Mutating a nanobody against a bacterial nucleotidyltransferase domain-containing protein

The starting nanobody rests its CDR1 and CDR2 loops against a helix of the target, a bacterial nucleotidyltransferase domain-containing protein, while CDR3 runs along the target's final strand. All structures and binding outcomes here are computed predictions, not measurements.

Target: MKDTGLSVATINILVEAFSKYPEIDDVILYGSRAKGNYTSRSDIDLVVKGIISRHIISKILLDLDDSDILYSVDLQSYNDLKNQELIDHIDRVGIVLYKK

Starting nanobody: QVQLQESGGGLVQAGGSLRLSCAASGNTSSILTMGWYRQAPGKEREFVASIILGGSTNYADSVKGRFTISRDNAKNTVYLQMNSLKPEDTAVYYCAVARIGGPARARDYDYWGQGTQVTVSS

Predicted complex (target, then binder):
Amino acid sequence: MKDTGLSVATINILVEAFSKYPEIDDVILYGSRAKGNYTSRSDIDLVVKGIISRHIISKILLDLDDSDILYSVDLQSYNDLKNQELIDHIDRVGIVLYKK
Amino acid sequence: QVQLQESGGGLVQAGGSLRLSCAASGNTSSILTMGWYRQAPGKEREFVASIILGGSTNYADSVKGRFTISRDNAKNTVYLQMNSLKPEDTAVYYCAVARIGGPARARDYDYWGQGTQVTVSS
């Protein structure tokens, strides 16, 4: 696995939250942690593939807020992305953390 | 590099039970998902069960209620308790591990054991 700066325990917290939702097909890490140029304060930037509503996004973020995760999590639906440079970045260097 | 060592296979009569074990060794610190697949002669390898680090499990429909996957994270070992065995459970059973959560497809698993034969006689 590429060096993301995330422990397996941190990734497990994310994965357990995702596993509750059958609507999720894939979750992909992008941004500095996917590129390997993160700092200790870098967010966890995630995109979700599937039939994903804002309600599901909000419920996942609430679950993560209740967890021991130490990082800010940015969570978006892949289908809602509008910035082509971001889409290209995710497609090129994104790291899959979860697959149904 | 991760090495997987399966054990516990054998011959059993229909209705019987077996417990498979698989110990992972080597660079195991990034393993999230441990799972079992099986392959009968002339068939594609099929998913049996998986378990992620936090304990959440998935099962193929054909084994639900009969098989139980578990793991001992301190020993990096995954188990498959197989009850109420049927002749159609006859296969080579493979242990596999992945660095991603919840994989349902064999191609998402990073390391595979050599397999252990399970034969269920009618």

Numbering is sequential along each chain, and mutations are always in the binder. Binder Gly54, Gly55 and Ser56 hydrogen-bond to target Glu16, Gly101 forms backbone hydrogen bonds with target Leu97 and Lys99, and Asp108 makes a salt bridge to that lysine. Each variant is built from and compared with the reference, the best design so far.

1. Leucine 32 to phenylalanine and arginine 99 to tyrosine replace residues touching target Asn12 and Met1, respectively. What would you expect this to do to binding? Result: Probably weaken it greatly. No reliable pose emerges. Phenylalanine may be too bulky beside the helix, though neither mutation is tested alone.

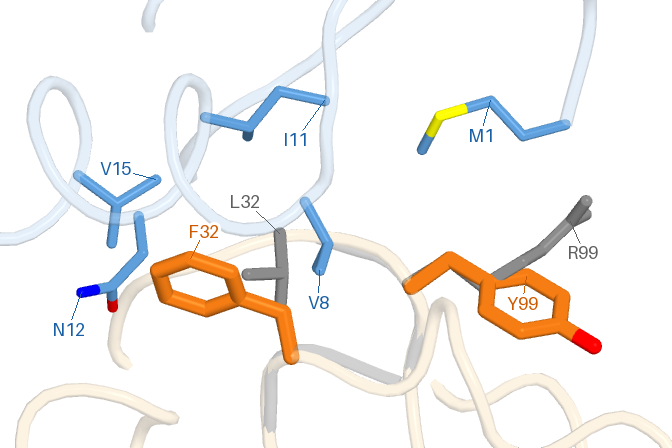
Leucine 32 to phenylalanine and arginine 99 to tyrosine, overlaid on the reference pose near target Met1 and Asn12, with old side chains gray, new ones orange and target residues blue. In every panel, a dashed line is a polar contact in that particular model; the text goes by what most predictions agree on, which may be fewer bonds.

2. Arg99 touches target Met1, and Gly102 grazes target Tyr98, Lys99 and Lys100. Would the binder bind better or worse after arginine 99 to lysine and glycine 102 to asparagine? Result: Much worse, the prediction suggests. Its placement becomes uncertain, perhaps because the loop needs glycine's flexibility.

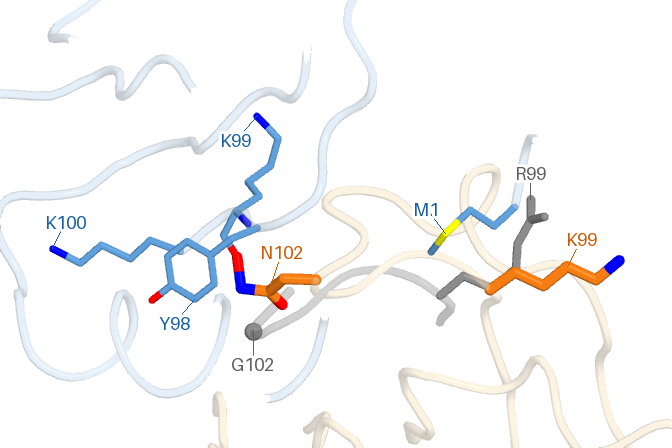
Arginine 99 to lysine and glycine 102 to asparagine, with target Met1 and Tyr98 to Lys100.

3. Leu53 lies against target Asn12, and Arg99 against target Met1. Would leucine 53 to tyrosine and arginine 99 to tyrosine make the binder better? Result: Probably, yes; both enter the reference. Tyr53 spans target Val8, Ala9 and Asn12, while Tyr99 keeps the Met1 contact. Broader helix coverage may outweigh the loss of the Gly54 and Gly55 hydrogen bonds to target Glu16. Tyr99's presence here also casts suspicion on Phe32 in variant 1.

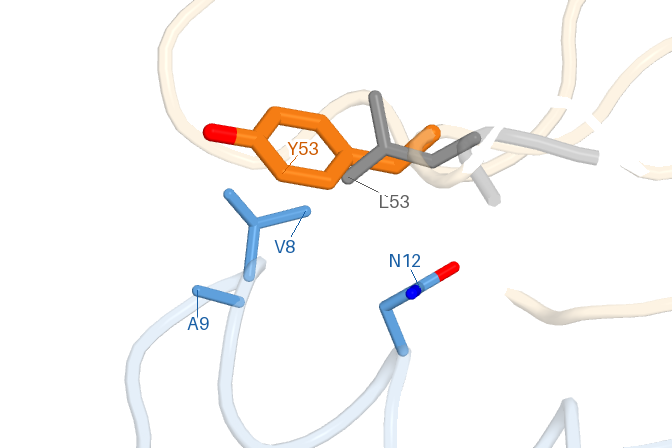
Leucine 53 to tyrosine, with target Val8, Ala9 and Asn12.

4. Gly55 skims target Glu16, and Arg105 sits near the like-charged target Lys99. How should glycine 55 to leucine and arginine 105 to tryptophan affect binding? Result: A large weakening is predicted, with no dependable pose. Any relief from charge repulsion may be outweighed by added bulk or a strained CDR2 turn.

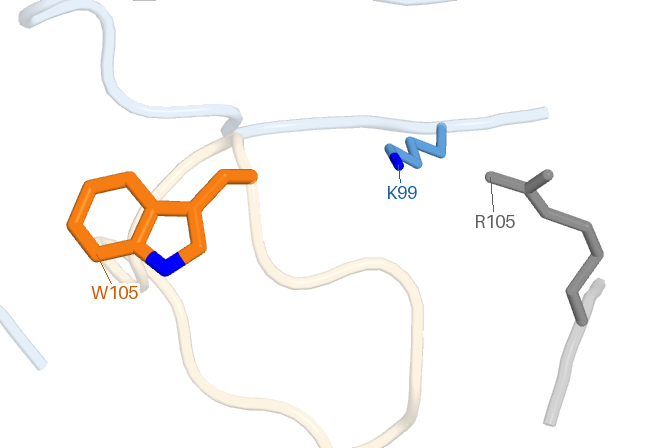
Arginine 105 to tryptophan, overlaid on the reference pose beside target Lys99.

5. Tyr53 covers the target helix, and Gly101 pairs with the target strand. Is binding better or worse after tyrosine 53 to isoleucine and glycine 101 to alanine? Result: Far worse, as modelled. The binder finds no convincing position, possibly because both contact patches are disturbed at once.

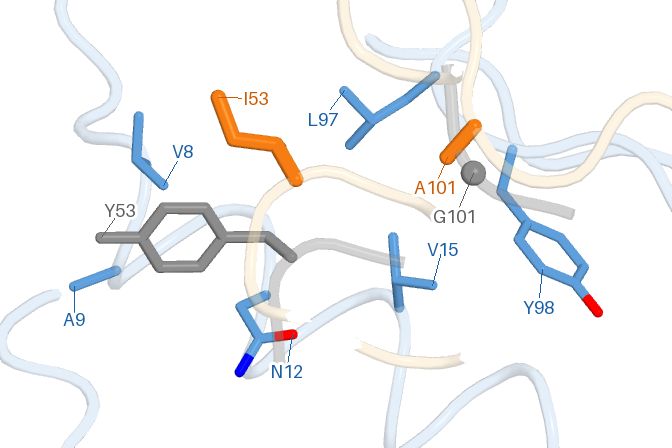
Tyrosine 53 to isoleucine and glycine 101 to alanine, with target Val8, Asn12, Val15 and Leu97.

6. Tyr99 touches target Met1, and Ile100 rests on target Val96, Leu97 and Lys99. Would tyrosine 99 to valine and isoleucine 100 to threonine improve the binder? Result: Probably not; it looks much worse. Val99 hardly reaches Met1, and Thr100 retains only Leu97. The smaller side chains likely bury too little nonpolar surface.

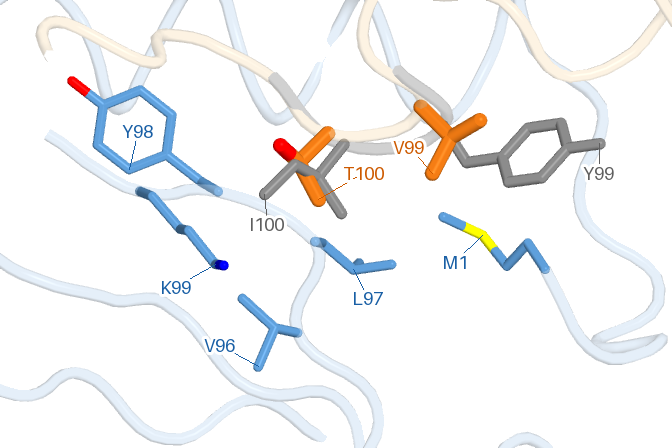
Tyrosine 99 to valine and isoleucine 100 to threonine, with target Met1 and Val96 to Lys99.

7. Ser30 touches target Met1, and Arg105 remains near target Lys99. What would serine 30 to glutamate and arginine 105 to asparagine do to binding, if anything? Result: Probably nothing, so the reference stays. Glu30 still touches Met1, while Asn105 has no lasting target contact. The removed repulsion may have cost little.

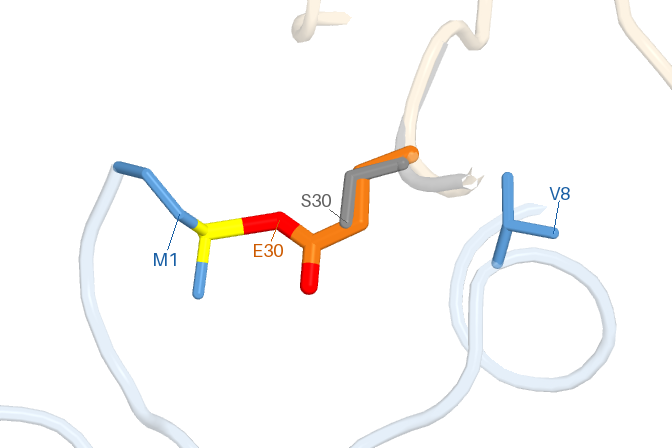
Serine 30 to glutamate, with target Met1 and Val8.

8. Tyr99 meets target Met1, and Pro103 brushes target Lys99. Would binding be better or worse after tyrosine 99 to methionine and proline 103 to aspartate? Result: Much worse, by prediction. The binder adopts a different pose, with both new residues only skimming target Val96. Losing proline's rigidity may unsettle CDR3.

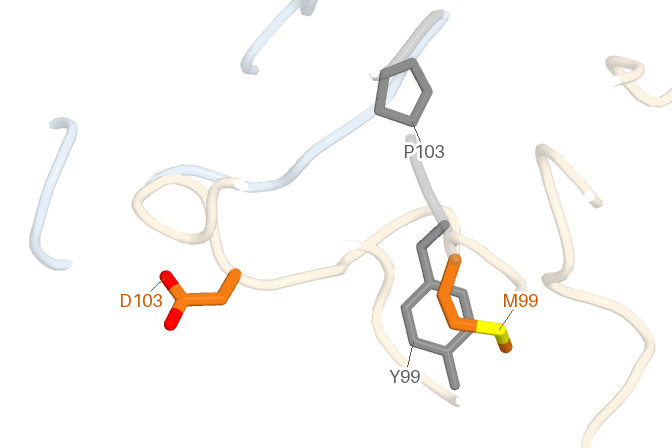
Tyrosine 99 to methionine and proline 103 to aspartate, with the two binders superimposed.

9. Ile52 now leans on target Glu16, and Ala104 grazes target Lys100. Would isoleucine 52 to threonine and alanine 104 to proline help? Result: Probably not; it looks far worse. Neither new residue holds a contact, and Ser56 loses its hydrogen bond to Glu16, although Pro103 settles against Lys100. CDR2 seemingly loosens on the helix.

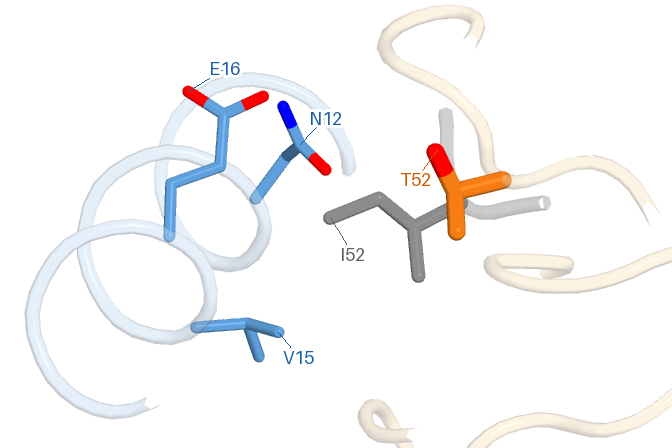
Isoleucine 52 to threonine, with target Asn12, Val15 and Glu16.

10. Ile100 spans target Val96, Leu97 and Lys99, while Ala104 skims target Lys100. What do you expect from isoleucine 100 to leucine and alanine 104 to histidine? Result: Probably weaker binding. His104 hydrogen-bonds to the Lys100 backbone, but Leu100 loses Lys99. Isoleucine's particular branching may fit this strand better.

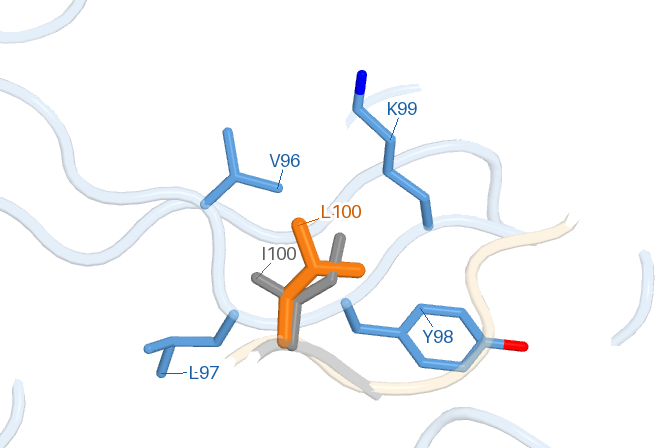
Isoleucine 100 to leucine, with target Val96 to Lys99.

11. Ile31 and Pro103 lightly touch target Val8 and Lys99, respectively. Is binding better or worse after isoleucine 31 to aspartate and proline 103 to valine? Result: Predicted to be much worse, with no settled pose. A charge near nonpolar Val8 or a looser CDR3 could be responsible.

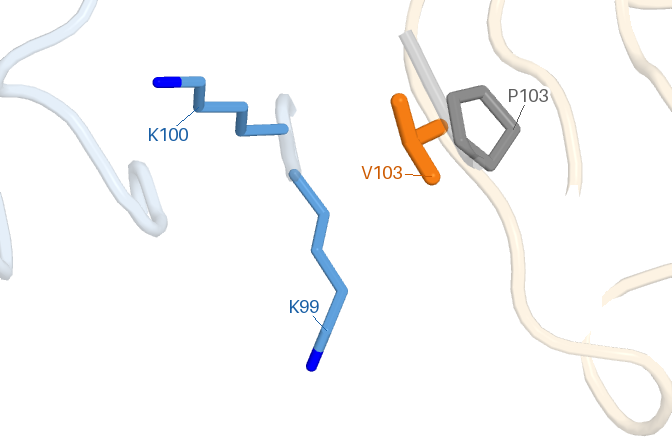
Proline 103 to valine, with target Lys99 and Lys100.

12. Ser30 contacts target Met1, and Gly101 hydrogen-bonds to the target strand. Would serine 30 to phenylalanine and glycine 101 to phenylalanine make the binder better? Result: Probably not; it looks far worse. Phe30 keeps Met1. Phe101 reaches target Val15, Ser19 and Tyr98 but loses the backbone bonds, and Ile100 leaves target Val96. The ring likely wedges loop and strand apart.

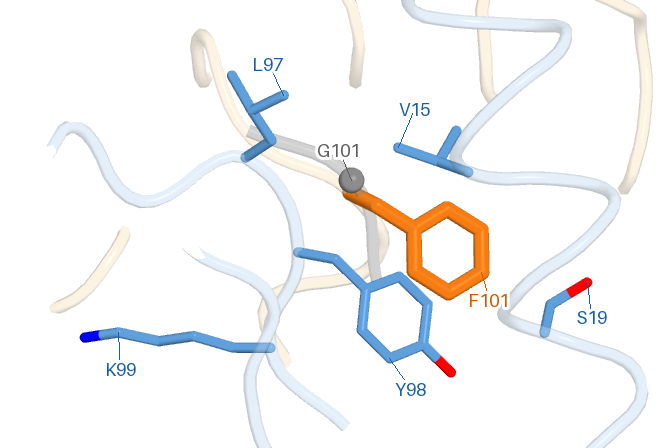
Glycine 101 to phenylalanine, with target Val15, Ser19 and Leu97 to Lys99.

13. Ser56 hydrogen-bonds to target Glu16, and Ala104 grazes target Lys100. How should serine 56 to asparagine and alanine 104 to leucine affect binding? Result: Probably strengthen it; both join the reference. Asn56 only brushes target Glu16 and Ser19, and Ile52 leaves Glu16, but Leu104 rests on target Lys99 and Pro103 on Lys100. Covering the lysines' nonpolar stems may more than repay the lost bond.

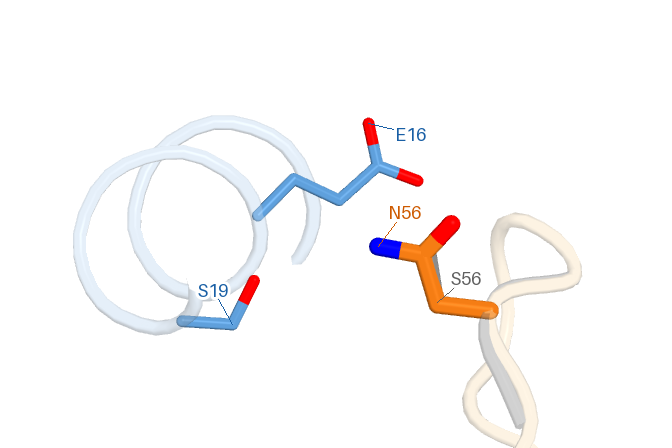
Serine 56 to asparagine, with target Glu16 and Ser19.

14. Asn56 skims target Glu16 and Ser19, and Tyr99 touches target Met1. Is binding better or worse after asparagine 56 to aspartate and tyrosine 99 to leucine? Result: Neither, it should be similar, and the reference stands. Asp56 puts a like charge near Glu16, perhaps tolerated because it is peripheral. Leu99 keeps Met1, suggesting a ring is not essential there.

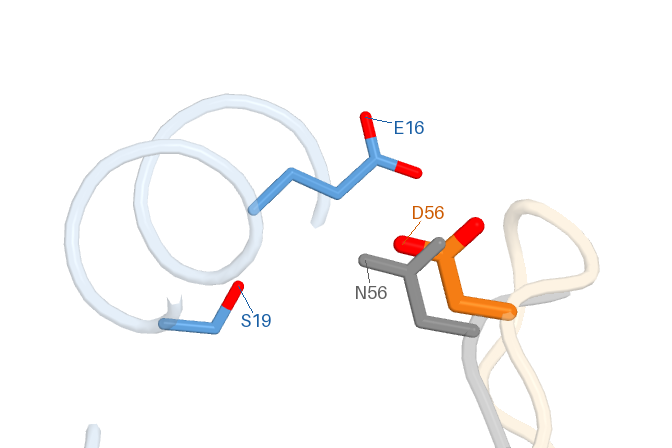
Asparagine 56 to aspartate, with target Glu16 and Ser19.

15. Tyr53 lies on the target helix, and Ile100 on the target strand. Would tyrosine 53 to lysine and isoleucine 100 to tyrosine be an improvement? Result: Probably not; it looks much worse, with no trustworthy pose. Lysine may cover the helix poorly, and tyrosine may crowd the strand.

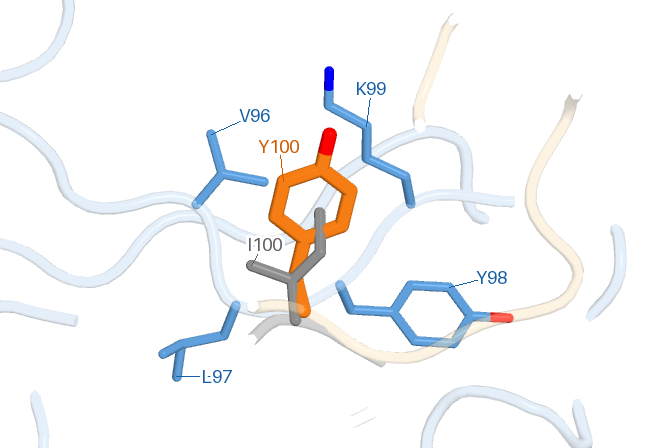
Isoleucine 100 to tyrosine, with target Val96 to Lys99.

16. Ile31 brushes target Val8, and Gly101 pairs with target Leu97 and Lys99. What would isoleucine 31 to leucine and glycine 101 to alanine do to binding? Result: Probably weaken it greatly. Leu31 still brushes Val8, and Ala101 keeps the backbone bonds while touching target Val15. However, Leu32 trades target Asn12 for Ile11, Ile100 trades Leu97 for target Tyr98, and Tyr53 loses target Ala9. Even a methyl group at 101 may displace the binder.

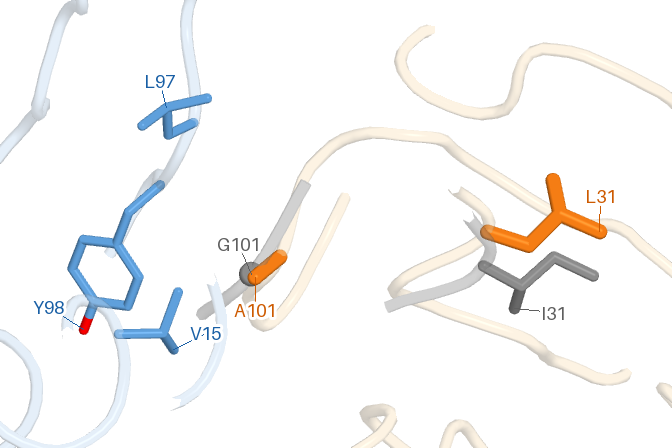
Isoleucine 31 to leucine and glycine 101 to alanine, with target Val15, Leu97 and Tyr98.

17. Tyr53 covers target Val8, Ala9 and Asn12, and Pro103 rests on target Lys100. Is binding better or worse after tyrosine 53 to leucine and proline 103 to leucine? Result: Worse, according to the prediction. Leu103 keeps Lys100 and adds a backbone hydrogen bond with target Lys99, but Leu53 misses Ala9 and Leu104 leaves Lys99. The lost packing probably outweighs the new bond.

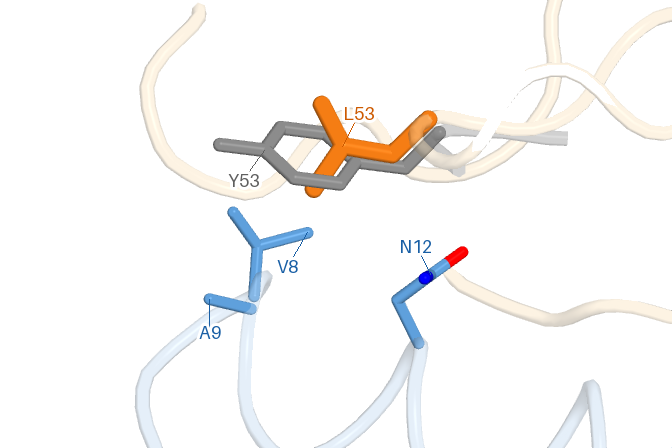
Tyrosine 53 to leucine, with target Val8, Ala9 and Asn12.

The best design is variant 13, carrying Tyr53, Asn56, Tyr99 and Leu104. It is predicted to bind far better than the start, with a confidently modelled interface.

Final nanobody: QVQLQESGGGLVQAGGSLRLSCAASGNTSSILTMGWYRQAPGKEREFVASIIYGGNTNYADSVKGRFTISRDNAKNTVYLQMNSLKPEDTAVYYCAVAYIGGPLRARDYDYWGQGTQVTVSS

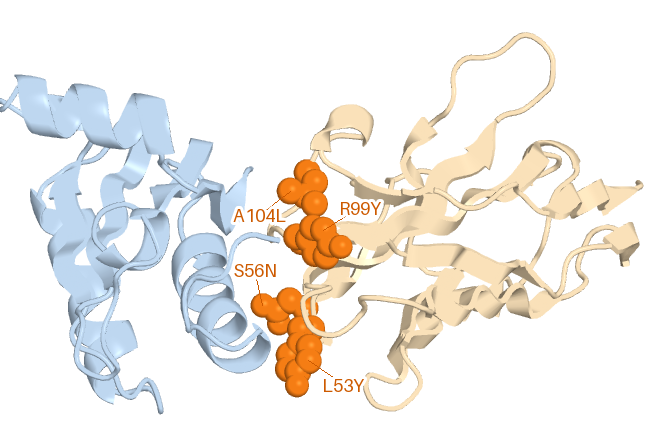
The final complex, with target pale blue, binder pale orange and side chains that differ from the start as orange spheres.

Because the mutations come in pairs, preferences at single positions remain inferences. On the target helix, the predictions favor binder Leu32 against Val8, Asn12 and Val15, a broad tyrosine at 53 across Val8, Ala9 and Asn12, and the Gly54 backbone bonding to Asn12. Hydrogen bonds to target Glu16 appear dispensable. Target Met1 suits tyrosine, or apparently leucine, at binder position 99.

Along the target strand, the predictions favor binder Ile100 over Val96, Leu97 and Lys99, with Gly101 allowing close backbone pairing. Binder Pro103 and Leu104 cover target Lys100 and Lys99, and Asp108 supplies the salt bridge. They disfavor any tested side chain at 101, replacing Ile100, Pro103 or Tyr53, and probably extra bulk at 32. New contacts seem to help only when this fit across helix and strand survives.